# Single changes to a minibinder for a DUF6968 domain-containing protein

The target is the DUF6968 domain-containing protein from Pseudonocardiaceae.

Target sequence: MDEHFPTEVVASRKLVGPNGPITVSIGRPRPFDETDPEGDHHCPVRIEGLEEDPVDLSVAGVDSLQALILALGAIGDRVGSARQDLSFLGRPELGLLASQRVSPESTVLSVRMSTA

Starting binder sequence: YREAALAAARRLQAEARSDEEFYRGLERLFFALLDKAVGDGYVDARDERRFKRRPAIIEDHARKTGDYRNAVVQMLVLINNVVAHIEAEQRRQS

Predicted starting complex, target first:
Amino acid sequence: MDEHFPTEVVASRKLVGPNGPITVSIGRPRPFDETDPEGDHHCPVRIEGLEEDPVDLSVAGVDSLQALILALGAIGDRVGSARQDLSFLGRPELGLLASQRVSPESTVLSVRMSTA
Amino acid sequence: YREAALAAARRLQAEARSDEEFYRGLERLFFALLDKAVGDGYVDARDERRFKRRPAIIEDHARKTGDYRNAVVQMLVLINNVVAHIEAEQRRQS
């Protein structure tokens, strides 16, 4: 088990899967160099219950917001790639940000949420 | 720099048979771009170290998840970050 991921979880979501609950957690983005608080940041992610073992990831960006957005996309892309029958609040729309169109010029991340 | 990076990345995308192959090509493009920028005087040693730490993180992510699709997204963003840095430095030096 990794020693330091959940120093501060800033957001999480629980999903219902065919093999039990899945929890995705995102930690506070932090600078790589604490003496340079405006420098590049990394954002920790943990995904539990999707595979046998928890997956701990780190996603980097040029600032805290880029790291955070890319971390959210990484969560959604990883969950989507598992191709499991998952639900959130009884609905198939998971409300997770994921890559929609990837190109060298630009990348589109999108989210589909149940609003009805 | 931007035009050359985009042209190379478009070619890599068109030729790749998988997300992993595309990712590997982008990784090579990143290091070639960075080496050229260092040689041209647009990236100093501090920024070179800063940029070079990110591919290791992306690679670790891809290995842990098998998700090269997302690794491609992260590498494309990283390449854009390097290009943006170079362009800002070119403006400062002009």

Every structure here is a computed model, and every statement about binding is inferred from such models; nothing has been measured.

## 1. Val77→His

What happens when Val77, in helix 4 of the binder, becomes histidine?

Prediction: the change is expected to be harmless, with predicted affinity about level with the starting design, so the running best stays as it is. Val77 rests against the target's Gln66 and Leu70. His77 keeps Leu70, gives up Gln66 and forms a hydrogen bond to the target's Thr107. Elsewhere, the binder's Arg54 gains a salt bridge with target Asp40, while His61 loses its contact with target Ala74. A likely reading is that the new polar contact roughly pays for the lost greasy one.

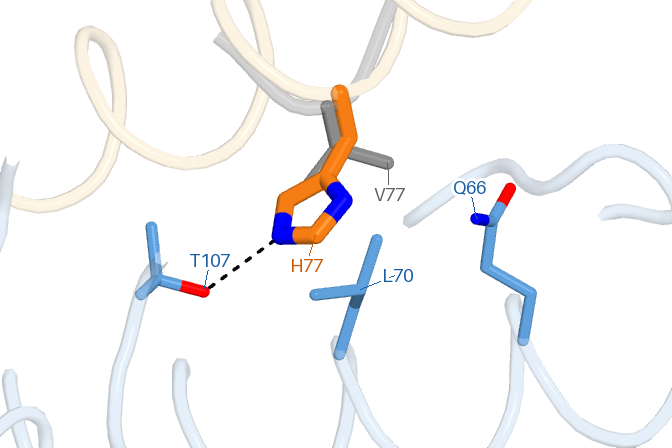
Close-up of Val77→His, with the old side chain in gray, the new one in orange and the target's Gln66, Leu70 and Thr107 in blue. Throughout, dashed lines are the polar contacts of just the one model drawn; the description keeps to bonds found in a majority of the models.

## 2. Arg10→Asn

Does helix 1 of the binder need the long, charged side chain of Arg10, or will a short, neutral asparagine do?

Prediction: asparagine does about as well, with no clear shift in predicted affinity, and Arg10 remains in the running best. Arg10 lies against the target's Pro104 and makes a salt bridge with Glu105. Asn10 still touches Pro104 and replaces the salt bridge with a hydrogen bond to Glu105. The acidic residue keeps a polar partner either way, which probably explains why so little changes.

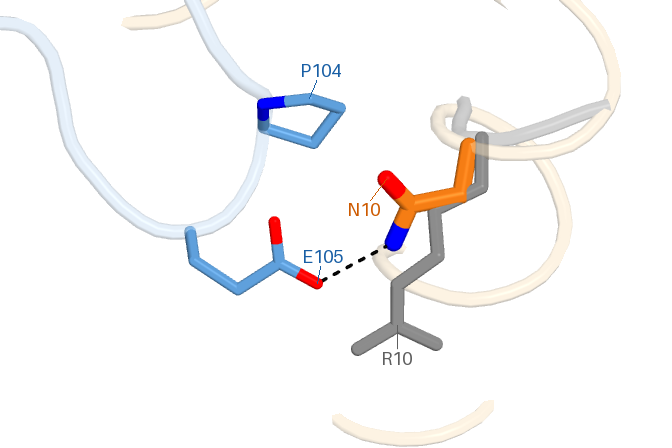
Close-up of Arg10→Asn, with the target's Pro104 and Glu105.

## 3. His61→Phe

In helix 3 of the binder, what follows from swapping the ring of His61 for the ring of phenylalanine?

Prediction: predicted affinity is higher, a plain gain, and Phe61 joins the running best. Both side chains meet the same two target residues, Leu57 and Ala74, so the list of direct contacts does not change. What differs is the character of the ring: phenylalanine is larger and less polar, which probably suits these two nonpolar neighbors better. The binder's Arg54 also gains a salt bridge with target Asp40 in this model, so the ring may not account for the whole gain.

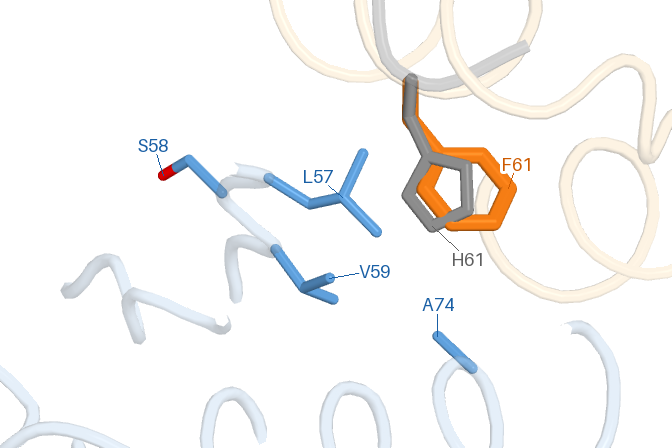
Close-up of His61→Phe, with the target's Leu57, Ser58, Val59 and Ala74.

## 4. Leu6→Ile

Leucine and isoleucine have the same number of atoms but branch differently. Does that matter at position 6, in helix 1 of the binder?

Prediction: hardly at all. The change is predicted to be harmless, and the running best keeps Leu6. In that design Leu6 touches the target's Pro104 and Glu105; Ile6 touches only Glu105. The side chain of the binder's Gln13 also loses its hydrogen bond to the backbone of target Val102. Those losses might suggest a weaker design, yet the predicted outcome barely moves, and the contacts do not say why.

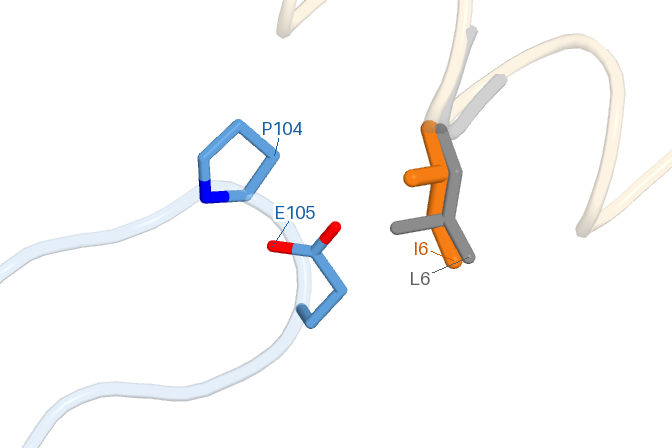
Close-up of Leu6→Ile, with the target's Pro104 and Glu105.

## 5. Asn70→Ile

What if the polar Asn70, in helix 4 of the binder, gives way to the greasy isoleucine?

Prediction: the modelled interface deteriorates badly, and the mutant is set aside. Asn70 sits against the target's Ala74 and Asp77 and hydrogen-bonds to Asp77. Ile70 touches both of those residues and Arg78 as well, but it cannot make the hydrogen bond. More contact does not rescue the design, presumably because a nonpolar side chain leaves the charged Asp77 without a polar partner. Nearby, the binder's Asp67 is no longer close to Asp77, a residue of like charge, but that apparent relief is not enough either.

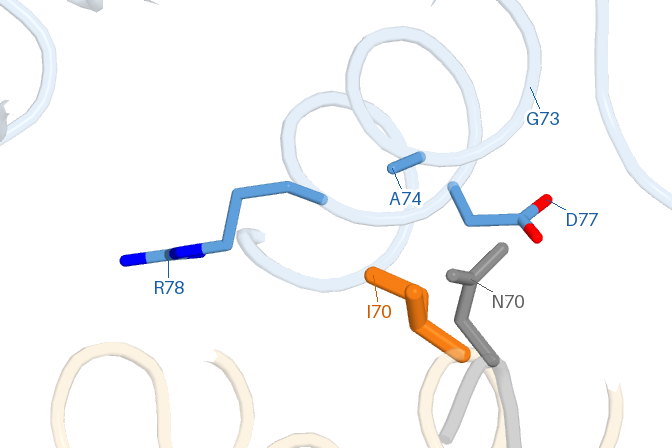
Close-up of Asn70→Ile, with the target's Gly73, Ala74, Asp77 and Arg78.

## 6. Arg10→Lys

Position 10 comes up again, this time with the positive charge kept. How does lysine compare with arginine?

Prediction: the two are about equal in predicted affinity, so Arg10 stays in the running best. Lys10 keeps both the contact with target Pro104 and the salt bridge with Glu105, and it lies against Glu105 too. Two other binder residues pick up contacts: Gln13 with target Pro104, and Arg69 with target Val102. None of this lifts the prediction. The conserved charge is the likeliest reason that the result holds steady.

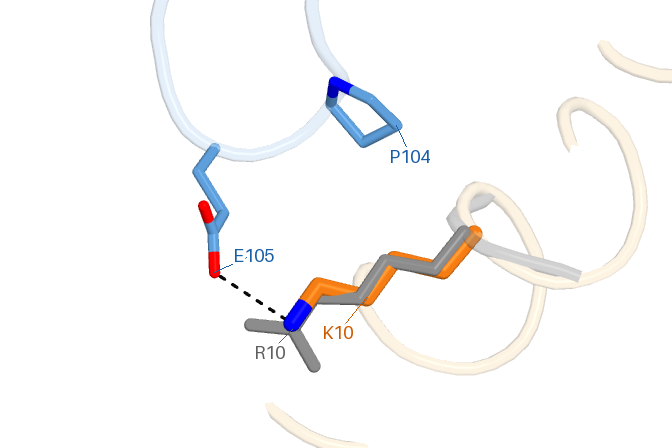
Close-up of Arg10→Lys, with the target's Pro104 and Glu105.

## 7. Arg69→Asn

How does helix 4 of the binder fare when the long Arg69 is cut down to asparagine?

Prediction: the change is expected to hurt, plainly though not drastically, and the running best keeps Arg69. The arginine side chain hydrogen-bonds to the target's Ser99 and to the backbone of Gln100. Asn69 loses both and hydrogen-bonds to target Arg101 instead. The disturbance spreads: the binder's Leu6 loses Pro104, while Gln13 and Val73 each lose a contact with Val102. New contacts appear too, including a salt bridge from the binder's Asp19 to target Arg101, but they do not make up the difference. Asparagine is probably too short to do arginine's work here.

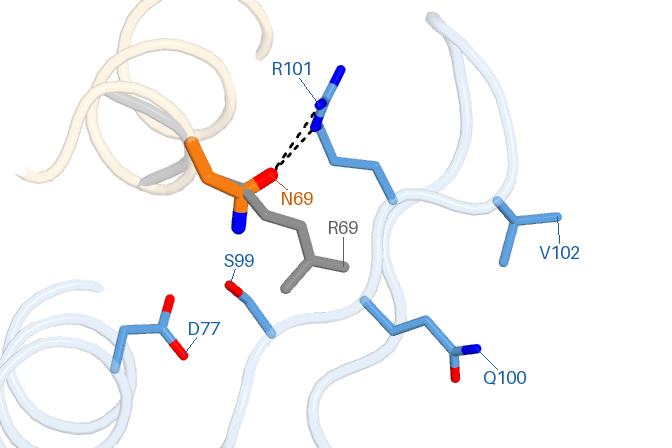
Close-up of Arg69→Asn, with the target's Asp77, Ser99, Gln100, Arg101 and Val102.

## 8. Lys64→His

Can histidine stand in for Lys64, in helix 3 of the binder?

Prediction: no, predicted affinity is far lower, and Lys64 stays. The lysine side chain hydrogen-bonds to the backbone of target Asp56 and lies along Leu57. His64 loses the hydrogen bond and keeps only a marginal contact with Leu57. Lysine's length and flexibility are the likely advantage, since the shorter histidine holds on to so little.

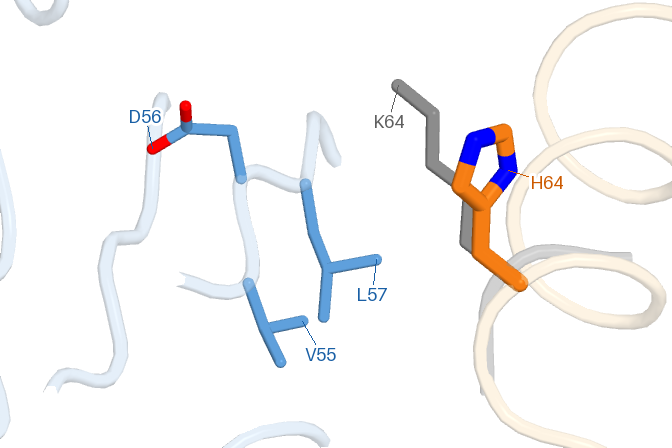
Close-up of Lys64→His, with the target's Val55, Asp56 and Leu57.

## 9. Val77→His

The first change returns, but the binder now carries Phe61 instead of His61. Does Val77→His behave the same way?

Prediction: this time it is predicted to be helpful, a plain improvement, and His77 joins Phe61 in the running best. The direct contacts repeat the earlier ones: Gln66 is given up, Leu70 is kept, and a hydrogen bond to target Thr107 is gained. Around it, the binder's Arg10 now touches Glu105, Arg69 touches Val102 and Gln74 touches Val59, though Arg69 loses its hydrogen bond to Ser99. Because His77 itself makes the same contacts in both settings, they cannot explain the different outcome; the surrounding design seems to matter.

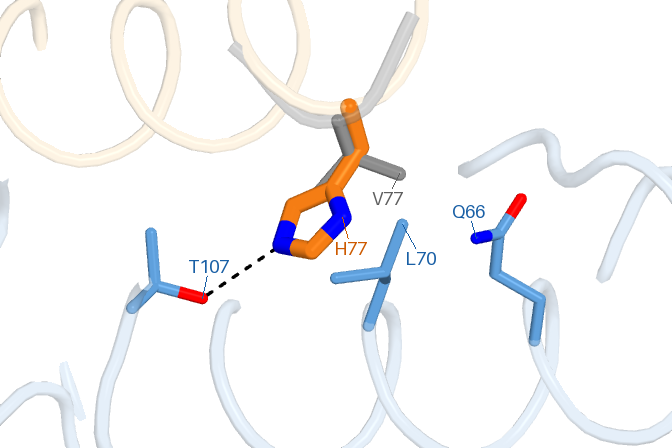
Close-up of Val77→His, with the target's Gln66, Leu70 and Thr107.

## 10. Lys64→Gln

Glutamine is polar like lysine, but shorter and uncharged. Is that enough at position 64?

Prediction: it is not; the change is expected to hurt severely, and the running best is unchanged. Gln64 loses both the hydrogen bond to the backbone of target Asp56 and the contact with Leu57, leaving only a faint touch on Arg78. The binder's Thr65 also loses Leu57, and Phe61 trades Ala74 for Arg78. As with histidine at this position, the replacement probably falls short of what lysine reaches.

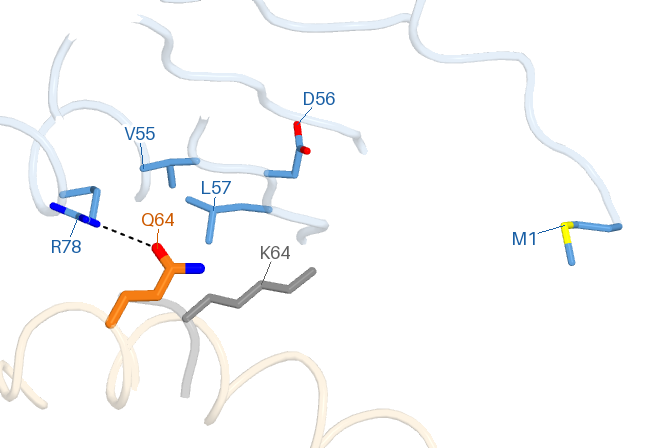
Close-up of Lys64→Gln, with the target's Met1, Val55, Asp56, Leu57 and Arg78.

## 11. Phe61→Met

Methionine is nonpolar too, but it has no ring. What does it do in place of Phe61?

Prediction: the modelled interface deteriorates sharply, so Phe61 stays in place. Phe61 touches the target's Leu57 and Ala74, whereas Met61 touches only Leu57. The binder's Gln74 also loses Val59, while Arg53 gains Phe32. A greasy side chain alone does not seem to be enough; the aromatic ring probably matters here.

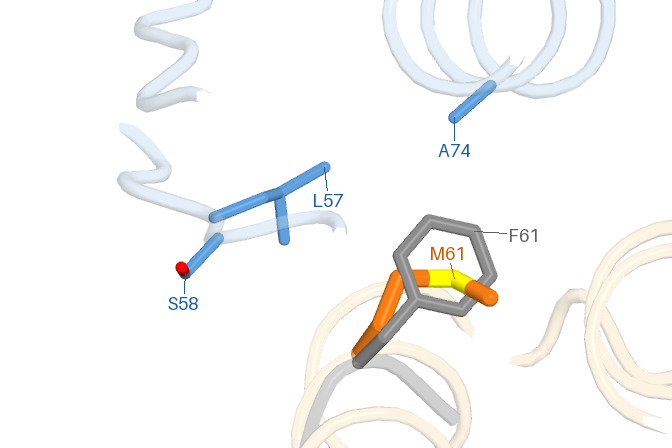
Close-up of Phe61→Met, with the target's Leu57, Ser58 and Ala74.

## 12. Gln74→Val

Gln74, in helix 4 of the binder, faces a valine on the target. Would a valine match it better?

Prediction: predicted affinity is much lower, and Gln74 is retained. The direct contact does not reveal why, since glutamine and valine both rest against the target's Val59. The visible losses lie in helix 3 of the binder, where Arg50 loses contact with Asp40, Arg54 with Gly61 and Phe61 with Ala74. Phe61 does gain Val55 and Arg78, and Arg54 gains Phe32, but how the change at 74 leads to this rearrangement remains unclear.

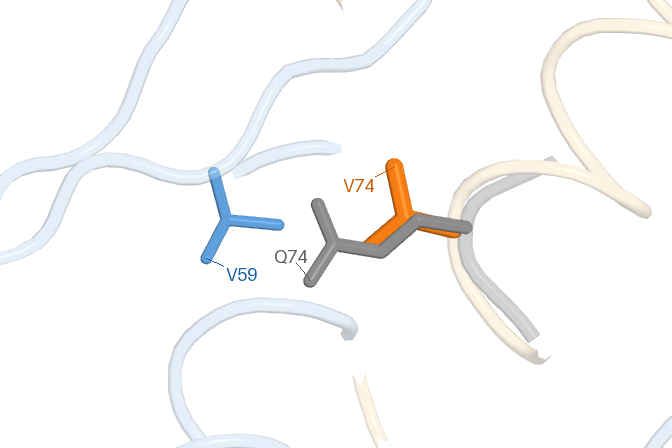
Close-up of Gln74→Val, with the target's Val59.

## 13. Arg53→Trp

Arg53, in helix 3 of the binder, makes only a marginal contact with target Phe32. What does a bulky tryptophan do there?

Prediction: it is predicted to be strongly harmful, and the running best keeps Arg53. Trp53 makes no steady contact with the target at all. Neighboring binder residues shift as well: Arg50 loses its contact with Asp40, Ile57 loses Ser58, and Arg54 moves from Gly61 to Asp40. The large side chain may simply be hard to accommodate here.

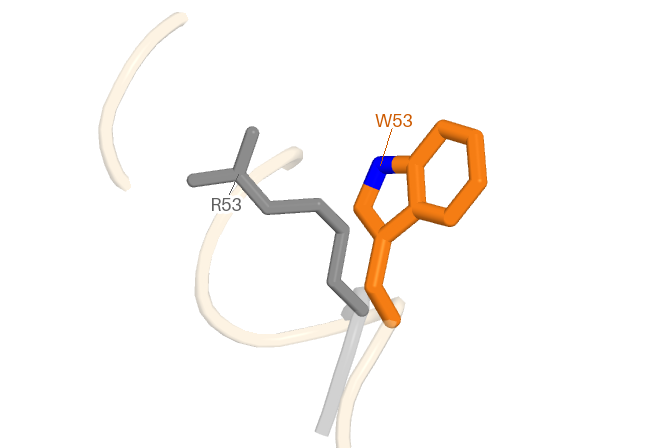
Close-up of Arg53→Trp, with the old binder laid onto the new pose and no target residue close enough to be drawn.

## 14. Arg50→Lys

Both side chains carry a positive charge. Is lysine a fair substitute for Arg50, in helix 3 of the binder?

Prediction: far from it; predicted affinity drops steeply, and Arg50 stays. Arg50 touches the target's Asp40 and forms a salt bridge with it. Lys50 keeps the touch but loses the salt bridge. The binder's Arg53 takes up a salt bridge with the same Asp40 and also meets Phe32, yet the prediction does not recover. Charge alone, then, seems insufficient at this position.

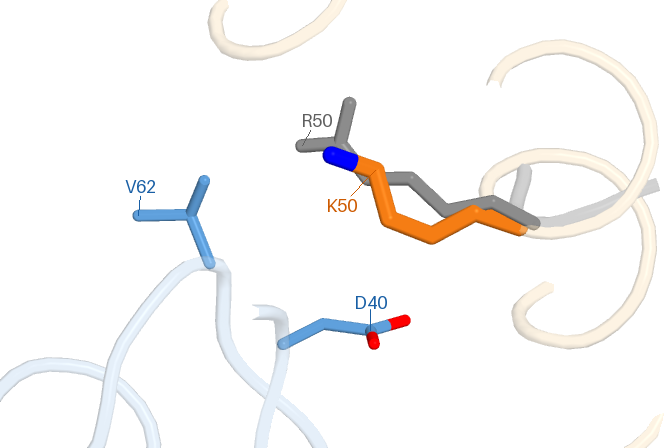
Close-up of Arg50→Lys, with the target's Asp40 and Val62.

## 15. Ala5→Val

What does a slightly larger side chain do at position 5, in helix 1 of the binder?

Prediction: next to nothing; the change is expected to be harmless, and Ala5 remains in the running best. Neither alanine nor valine makes a steady contact with the target. The one recorded shift is that the binder's Arg10 no longer lies against Glu105. With no direct role at the interface, position 5 probably has little influence.

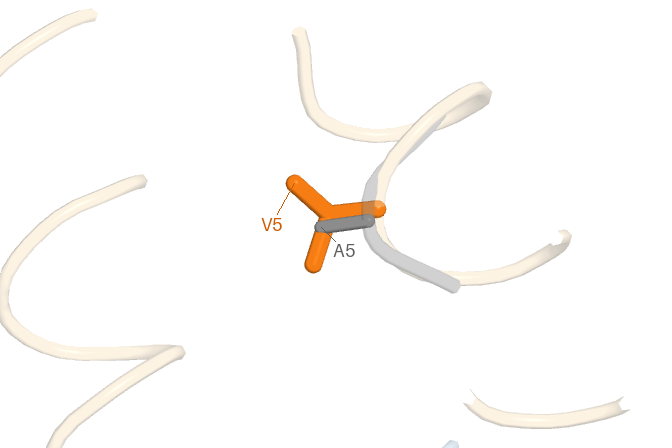
Close-up of Ala5→Val, with no target residue close enough to be drawn.

## 16. Arg53→Gln

Position 53 is tried once more, now with a medium-sized, neutral side chain. Does glutamine fit?

Prediction: it is tolerated, with predicted affinity about the same, so the running best does not change. Gln53 lies more firmly against target Phe32 than Arg53 does, and the binder's Arg54 reaches Phe32 too. Against that, Arg10 loses its contact with Glu105 and Asn70 loses one with Asp77. Since the charge can go without clear cost, the trouble with tryptophan here was more likely its bulk.

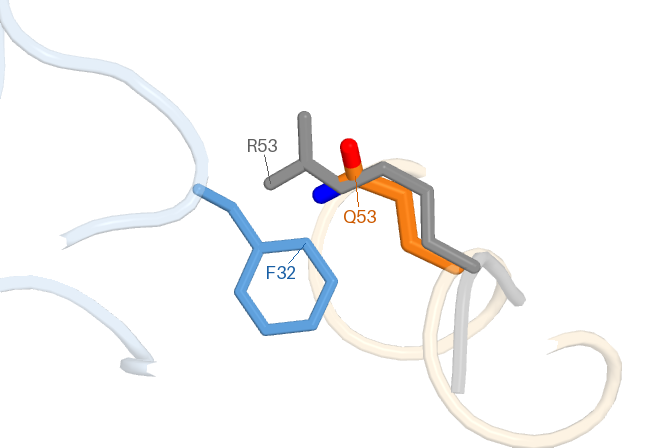
Close-up of Arg53→Gln, with the target's Phe32.

## The overall best

Which design comes out ahead? It is the mutant carrying His61→Phe and Val77→His, and its predicted affinity is far higher than that of the starting design.

Final binder sequence: YREAALAAARRLQAEARSDEEFYRGLERLFFALLDKAVGDGYVDARDERRFKRRPAIIEDFARKTGDYRNAVVQMLHLINNVVAHIEAEQRRQS

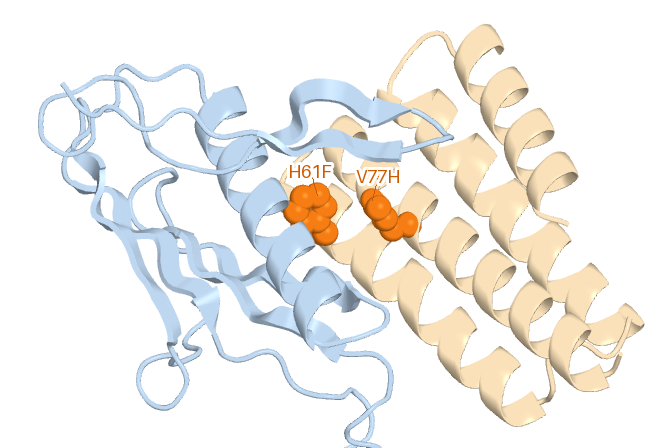
The whole final complex, with the target in pale blue, the binder in pale orange and the side chains that differ from the start as orange spheres.

## What does this target want from a binder?

The predictions favor a binder whose helices 3 and 4 carry most of the demands. At position 61, facing the target's Leu57 and Ala74, they favor phenylalanine over histidine, and strongly over methionine. At 64 they favor lysine, whose side chain reaches the backbone of Asp56; histidine and glutamine both look much worse. At 50 they favor arginine paired with Asp40, and lysine is not an adequate replacement.

In helix 4, position 70 calls for a polar side chain that can hydrogen-bond to Asp77, as asparagine does, and isoleucine is one to avoid. Position 69 favors a long arginine near Ser99, Gln100 and Val102 over a short asparagine. Position 74 favors glutamine over valine, for reasons the contacts leave open. Histidine at 77 can hydrogen-bond to Thr107, but its predicted benefit appears only once Phe61 is present, so it is best judged in context.

Other positions are more forgiving. Near Glu105, arginine, lysine and asparagine at position 10 all look similar. Leucine or isoleucine serves at 6, and alanine or valine at 5. Position 53 accepts arginine or glutamine, but tryptophan is best avoided.

Two broader lessons follow, both still predictions. Adding contact does not help if a charged target residue loses its polar partner, and keeping a charge does not guarantee keeping its salt bridge.